# Editing a minibinder against a Streptomyces adenylyltransferase domain protein

Target, an aminoglycoside adenylyltransferase domain-containing protein from Streptomyces: MIAASDTAKLLGAIRESVREHSDGEGHLADNRVLNGCRSVAFCCTQQWVAKRRAGRDVAAVSVEFRPLIEAAMQSFERPRSAAEPLPADAVREFLGWVGDRVEKAIGAAGA

Starting binder, 71 residues: MTLEELYEEVKIRAAARYGLDPDELDPDGPDFSYRDVMRMMYAADVFFSENPEYREMEEELDQFILSLRSR

Folding the sequences together gives this model.
Amino acid sequence: MIAASDTAKLLGAIRESVREHSDGEGHLADNRVLNGCRSVAFCCTQQWVAKRRAGRDVAAVSVEFRPLIEAAMQSFERPRSAAEPLPADAVREFLGWVGDRVEKAIGAAGA
Amino acid sequence: MTLEELYEEVKIRAAARYGLDPDELDPDGPDFSYRDVMRMMYAADVFFSENPEYREMEEELDQFILSLRSR
Repeated sequence: MIAASDTAKLLGAIRESVREHSDGEGHLADNRVLNGCRSVAFCCTQQWVAKRRAGRDVAAVSVEFRPLIEAAMQSFERPRSAAEPLPADAVREFLGWVGDRVEKAIGAAGA
Repeated sequence: MTLEELYEEVKIRAAARYGLDPDELDPDGPDFSYRDVMRMMYAADVFFSENPEYREMEEELDQFILSLRSR
């Protein structure tokens, strides 16, 4: 469990991590989407949960991004040679949305 | 491979990825931060993509890395 004083520090680190890992291309796009899900889940619960759990939880509540997140979870479970590419523009759009959610969470913590 | 060996491997990869000396990622160092934690987690993602036979250890490594900052 993350202490309350560490929550703000971790939110800041998450913000910087999303910014520096937000390209939508490459074979690790599935990991980036799922780490985005972990970031959103952290904003809601202050727990840094595993990729599969975060993916399920965020897909359950986000109609807009559900197809992308489900594709990322499927890709994550497959061997790298069998993984299908994720649409790069969709990945970038999702990670942009994640960044906005994290910014709002940081602003709310500071208010 | 032990959790400690995996952690050390990922730390070396993170240092290389971000242009750091591995000693700069020393969790007892004065500048170790949650940003370093996140960078190590991303380096671990690369490692597991290249070495999928170790993926069962991913969640355990994540929690270990996260715990380093809370010490």

The target site is mostly helical. It combines nonpolar side chains (L10, A13, I14 and loop residue W48) with polar and charged ones (E20, H21, N31, N35, R38, K51). The binder meets it mainly through helices 2 and 3, with Y18 reaching in from helix 1. All structures here are models, and the effects on binding are estimates that no experiment has tested.

## Design 1: M41E

With M41E in helix 2, the binder is predicted to bind more weakly, so the starting sequence remains the working design. M41 lies against target W48. Glutamate keeps that contact, hydrogen-bonds to W48 and forms a salt bridge with target R38, while binder L66 loses target I2. The new bonds may not repay the cost of stripping water from a charge beside the tryptophan ring.

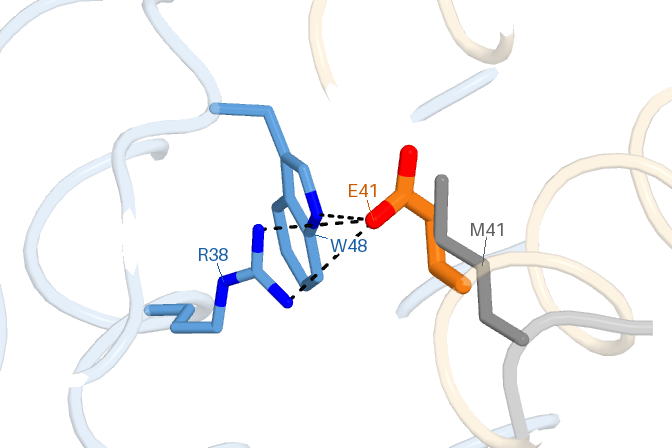
M41E beside target R38 and W48, with the old side chain gray, the new one orange and target residues blue. Only one of the repeated predictions is pictured each time, with dashes for its possible hydrogen bonds; only those that persist from model to model count as bonds in the text.

## Design 2: E59W

E59W, in helix 3, is predicted to tighten binding and enters the working design. Glutamate touches only target A50, whereas tryptophan covers both V49 and A50. A broad ring probably suits this nonpolar stretch of loop better than a carboxylate does. Binder Y42 also gains contact with target R32.

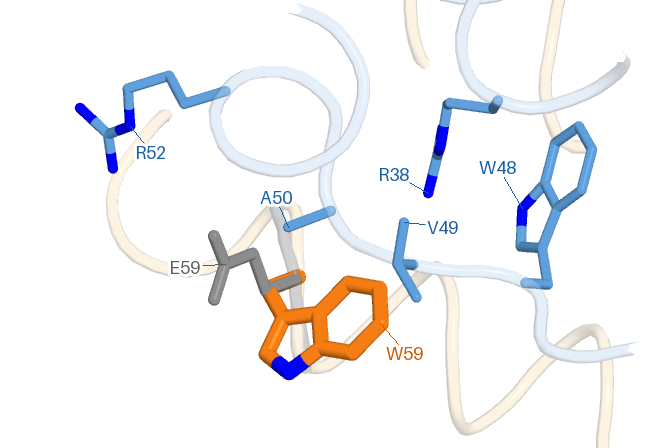
E59W with target W48, V49 and A50.

## Design 3: Y34E and E58D

Together, Y34E and E58D are predicted to weaken binding greatly, and neither is kept. In the working design, Y34 in helix 2 rests against target D6, K9 and L10, and E58 in helix 3 pairs with target K51. The variant has no reliable bound arrangement, so its contacts are unknown. Losing the ring, placing an acid near D6 or shortening the reach to K51 could each contribute.

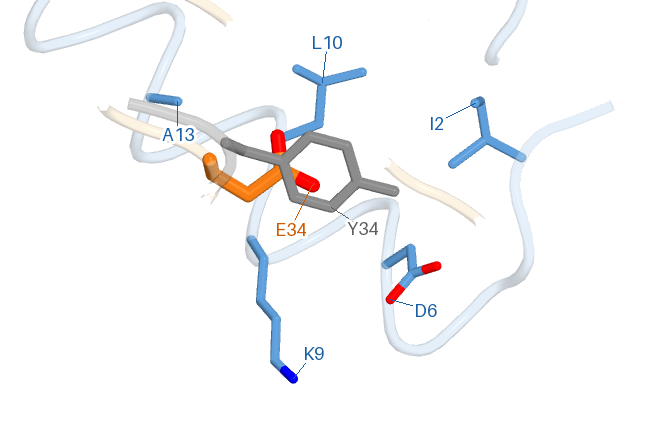
Y34E, laid onto the earlier design's pose, with target D6, K9 and L10.

## Design 4: S49D and S70V

Tighter binding is predicted for S49D with S70V, and both carry forward. S49, in helix 2, only grazes target H27 and L28. Aspartate hydrogen-bonds to H27, sits against L28 and forms a salt bridge with target R80. V70, in the binder's tail, makes no lasting contact, though nearby R69 no longer crowds the like-charged target K9. The aspartate is the likelier contributor, but the edits are not tested separately.

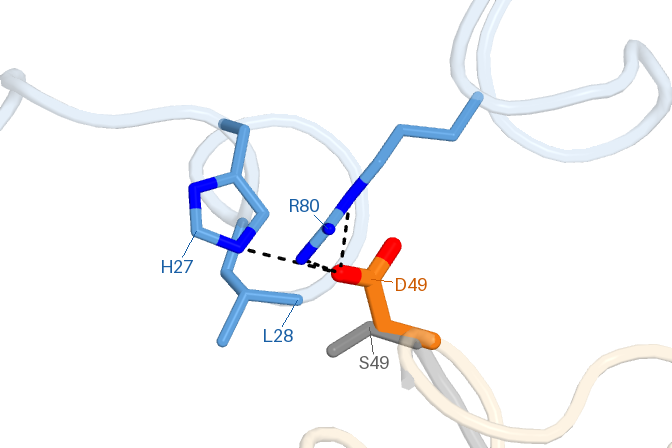
S49D with target H27, L28 and R80.

## Design 5: Y34W and V70A

The pair Y34W and V70A is predicted to bind more tightly and becomes the working design. W34 meets the same target residues as tyrosine (D6, K9 and L10), and position 70 still has no stable partner. Binder R35 gains target E16, while a few other contacts lapse. The larger ring may cover the patch more fully, but the contacts do not settle which edit helps.

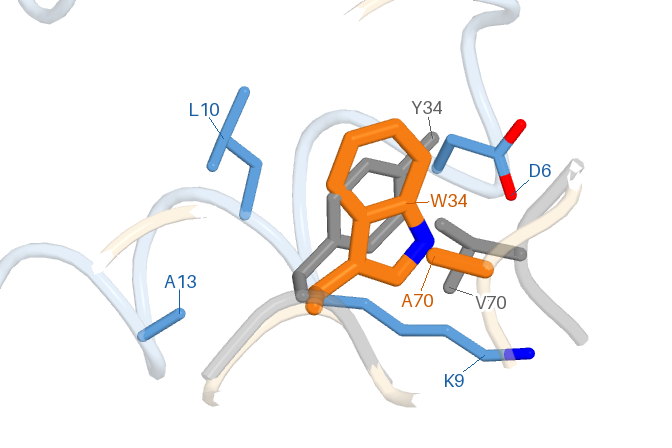
Y34W and V70A, with target D6, K9, L10 and A13.

## Design 6: L66D

Predicted binding is much weaker with L66D, and leucine stays. L66, in helix 3, leans on target W48, while the aspartate variant cannot be placed on the target with confidence. A short, charged side chain is plausibly a poor replacement for nonpolar cover on that ring.

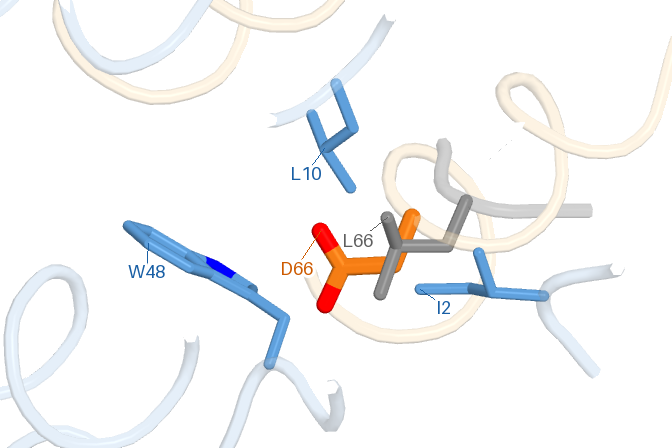
L66D, laid onto the earlier design's pose, with target I2, L10 and W48.

## Design 7: M38I and L66Y

Combining M38I with L66Y gives far weaker predicted binding, and both are dropped. M38, in helix 2, reaches target L10, A13, I14 and W48, but isoleucine misses I14. Y66 keeps W48 and adds target I2, while binder Y18 loses target E20 and H21. Either the branched isoleucine or the bulky tyrosine could be shifting the fit.

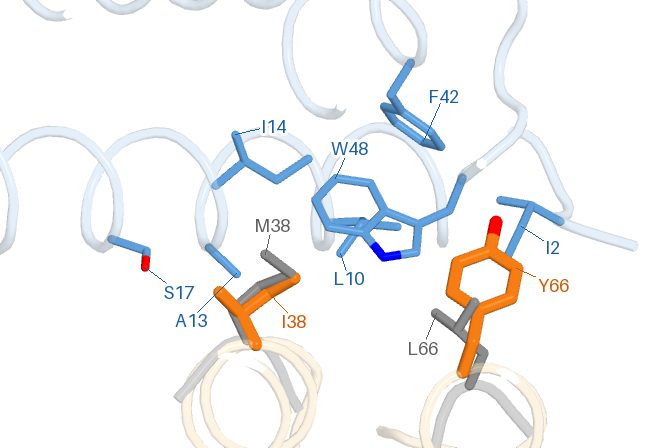
M38I and L66Y with target I2, L10, A13, I14 and W48.

## Design 8: Y42F

Y42F, in helix 2, is predicted to bind much more weakly, leaving the working design unchanged. Tyrosine contacts target S17, H21 and N35, and phenylalanine retains H21 and N35. The hydroxyl may suit these polar surroundings, although it shows no hydrogen bond to the target in the working design. The contacts do not explain so large a loss.

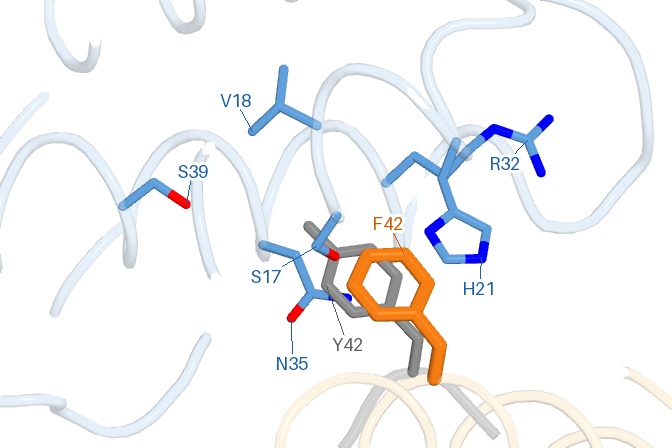
Y42F among target S17, H21 and N35.

## Design 9: D45Q and R55L

D45Q with R55L sharply weakens predicted binding and is set aside. D45, in helix 2, touches target N31, hydrogen-bonds to N35 and forms a salt bridge with K51. R55, in helix 3, lies against target F76. The model gives no trustworthy placement for the variant. Removing the charge that meets K51 is a plausible cause, but R55L may share the responsibility.

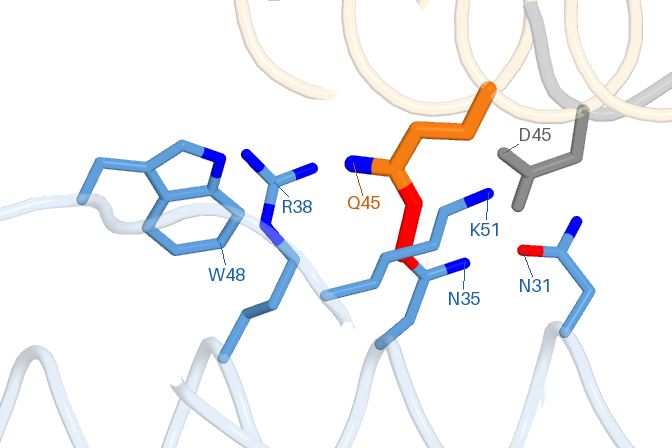
D45Q with target N31, N35 and K51.

## Design 10: W34Y and E58D

A binder carrying W34Y and E58D is predicted to bind more weakly, so W34 and E58 remain. Tyrosine keeps the contacts with target D6, K9 and L10. D58 loses the salt bridge to target K51 and only brushes F76, suggesting that aspartate is too short here. The smaller ring at 34 may also matter.

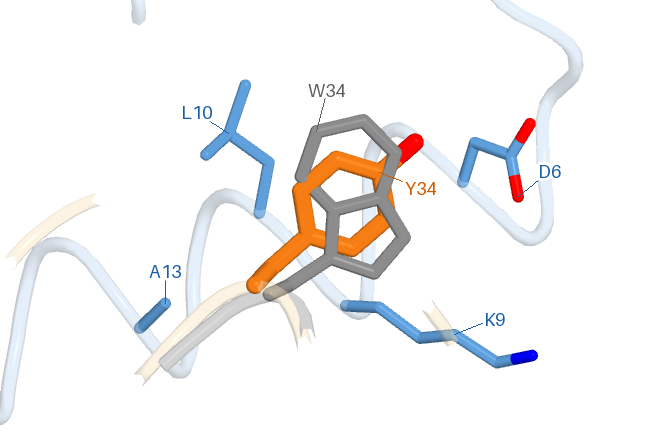
W34Y with target D6, K9 and L10.

## Design 11: R17K and D45S

Much weaker binding is predicted for R17K with D45S, and neither is adopted. Position 17, in helix 1, hardly reaches the target with either side chain. S45 hydrogen-bonds to target N31, N35 and K51 but cannot form the salt bridge. Binder D49 also leaves target H27 and L28 and approaches the like-charged D30. The extra hydrogen bonds may be a poor trade for these changes, though R17K cannot be ruled out.

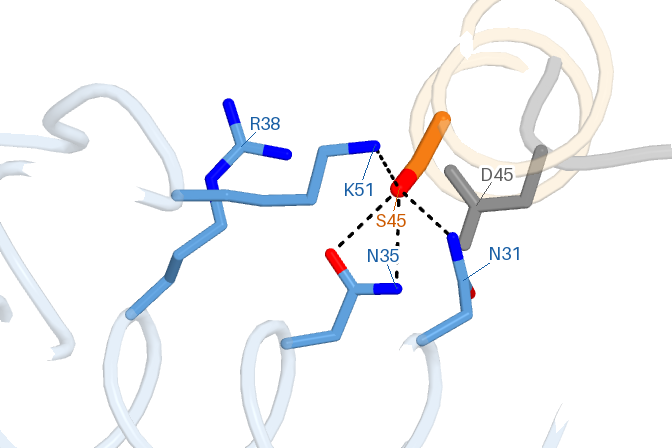
D45S with target N31, N35 and K51.

## Design 12: D49M

On its own, D49M is predicted to weaken binding substantially, so aspartate is retained. Methionine still touches target H27, L28 and R80, but without the hydrogen bond to H27 or the salt bridge to R80. This spot appears to reward polar pairing over simple contact.

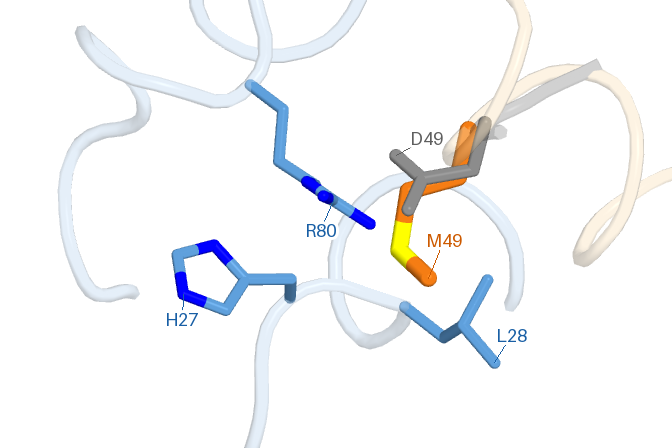
D49M with target H27, L28 and R80.

## Design 13: M38L and L66I

M38L and L66I together are predicted to bind far more weakly and are not carried forward. L38 trades target L10 for S17, and I66 still meets W48. Binder R69 again approaches the like-charged target K9. Both swaps preserve nonpolar character, so shape may be the problem, at either position.

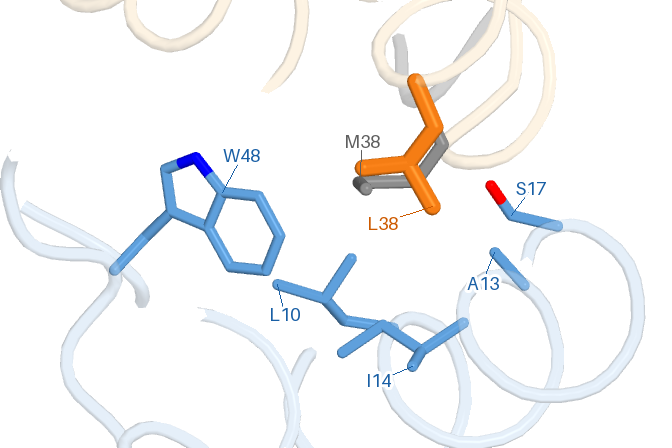
M38L with target L10, A13, I14, S17 and W48.

## Design 14: Y42I

Y42I weakens predicted binding, and tyrosine stays. Isoleucine keeps target H21 but loses S17 and N35. Elsewhere, binder Y18 loses H21, and R35 switches its salt bridge from target E20 to E16. Like phenylalanine, isoleucine lacks tyrosine's reach and polar tip, which may explain both losses. The contacts do not show why it costs less than phenylalanine.

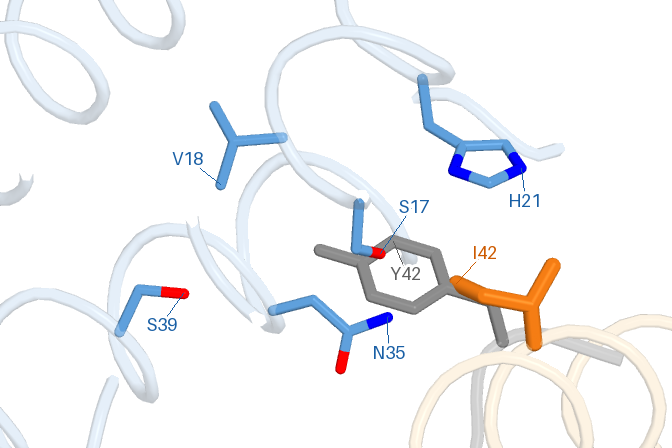
Y42I among target S17, H21 and N35.

## Design 15: M38F and E58Q

With M38F and E58Q, predicted binding is far weaker, and the working design holds. F38 gains target S17 but loses L10, as leucine did. Neutral Q58 gives up the salt bridge and scarcely meets target K51. A rigid ring replacing flexible methionine and the missing charge are both plausible causes.

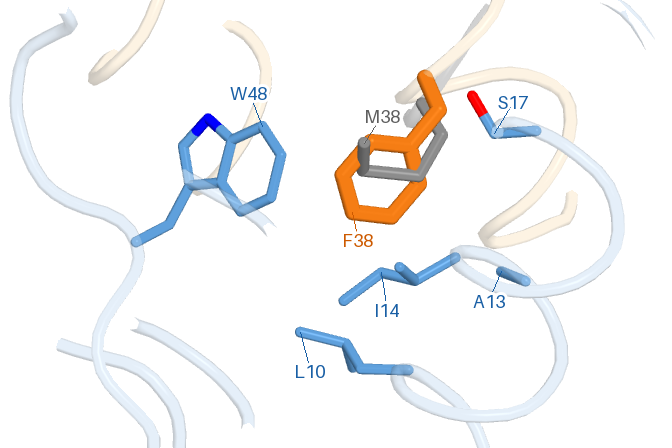
M38F with target L10, A13, I14, S17 and W48.

## Design 16: R17L and R35E

R17L with R35E is predicted to bind much more weakly, and both are discarded. L17 makes no persistent target contact. R35, in helix 2, lies along target E16 and pairs with E20, whereas E35 touches only A13. Binder R39 loses its salt bridge to E20 as well. Charge reversal beside these acids is the likelier cause, though it is not isolated.

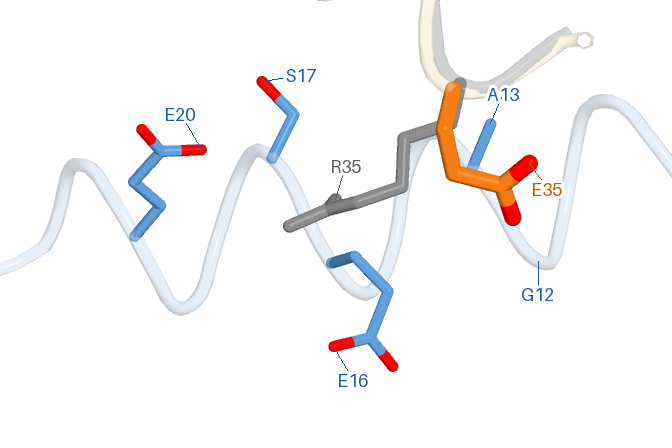
R35E with target A13, E16 and E20.

## The final design

Design 5 is the best overall, carrying Y34W, S49D, E59W and S70A relative to the start. It is predicted to bind far more tightly than the starting binder, with a confidently modeled interface.

Final sequence: MTLEELYEEVKIRAAARYGLDPDELDPDGPDFSWRDVMRMMYAADVFFDENPEYREMEWELDQFILSLRAR

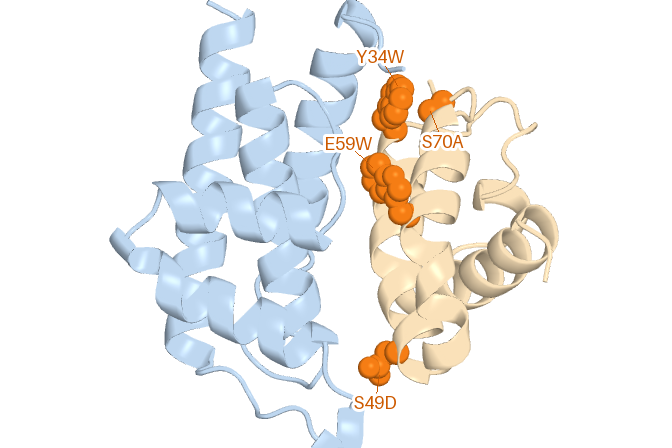
The final complex, with the target pale blue, the binder pale orange and side chains that differ from the start as orange spheres.

## What this target wants from a binder

The predictions favor nonpolar cover over the target's nonpolar surface: binder M41 and L66 against W48, W59 over V49 and A50, W34 across D6, K9 and L10, and M38 among L10, A13, I14 and W48. They also favor tyrosine at 42, between target S17, H21 and N35.

Around these, the favored design matches the target's charges. Binder D49 meets R80 and H27, D45 and E58 meet K51, and R35 and R39 meet E20. Binder D62 with target R38, and Y18 with target H21, also contribute contacts but are never edited.

Single edits give the clearest guidance: use tryptophan over glutamate at 59, and avoid glutamate at 41, aspartate at 66, methionine at 49, and phenylalanine or isoleucine at 42. Paired edits suggest, less firmly, keeping a large ring at 34, methionine at 38, a positive charge at 35, aspartate at 45 and the full length and charge of glutamate at 58.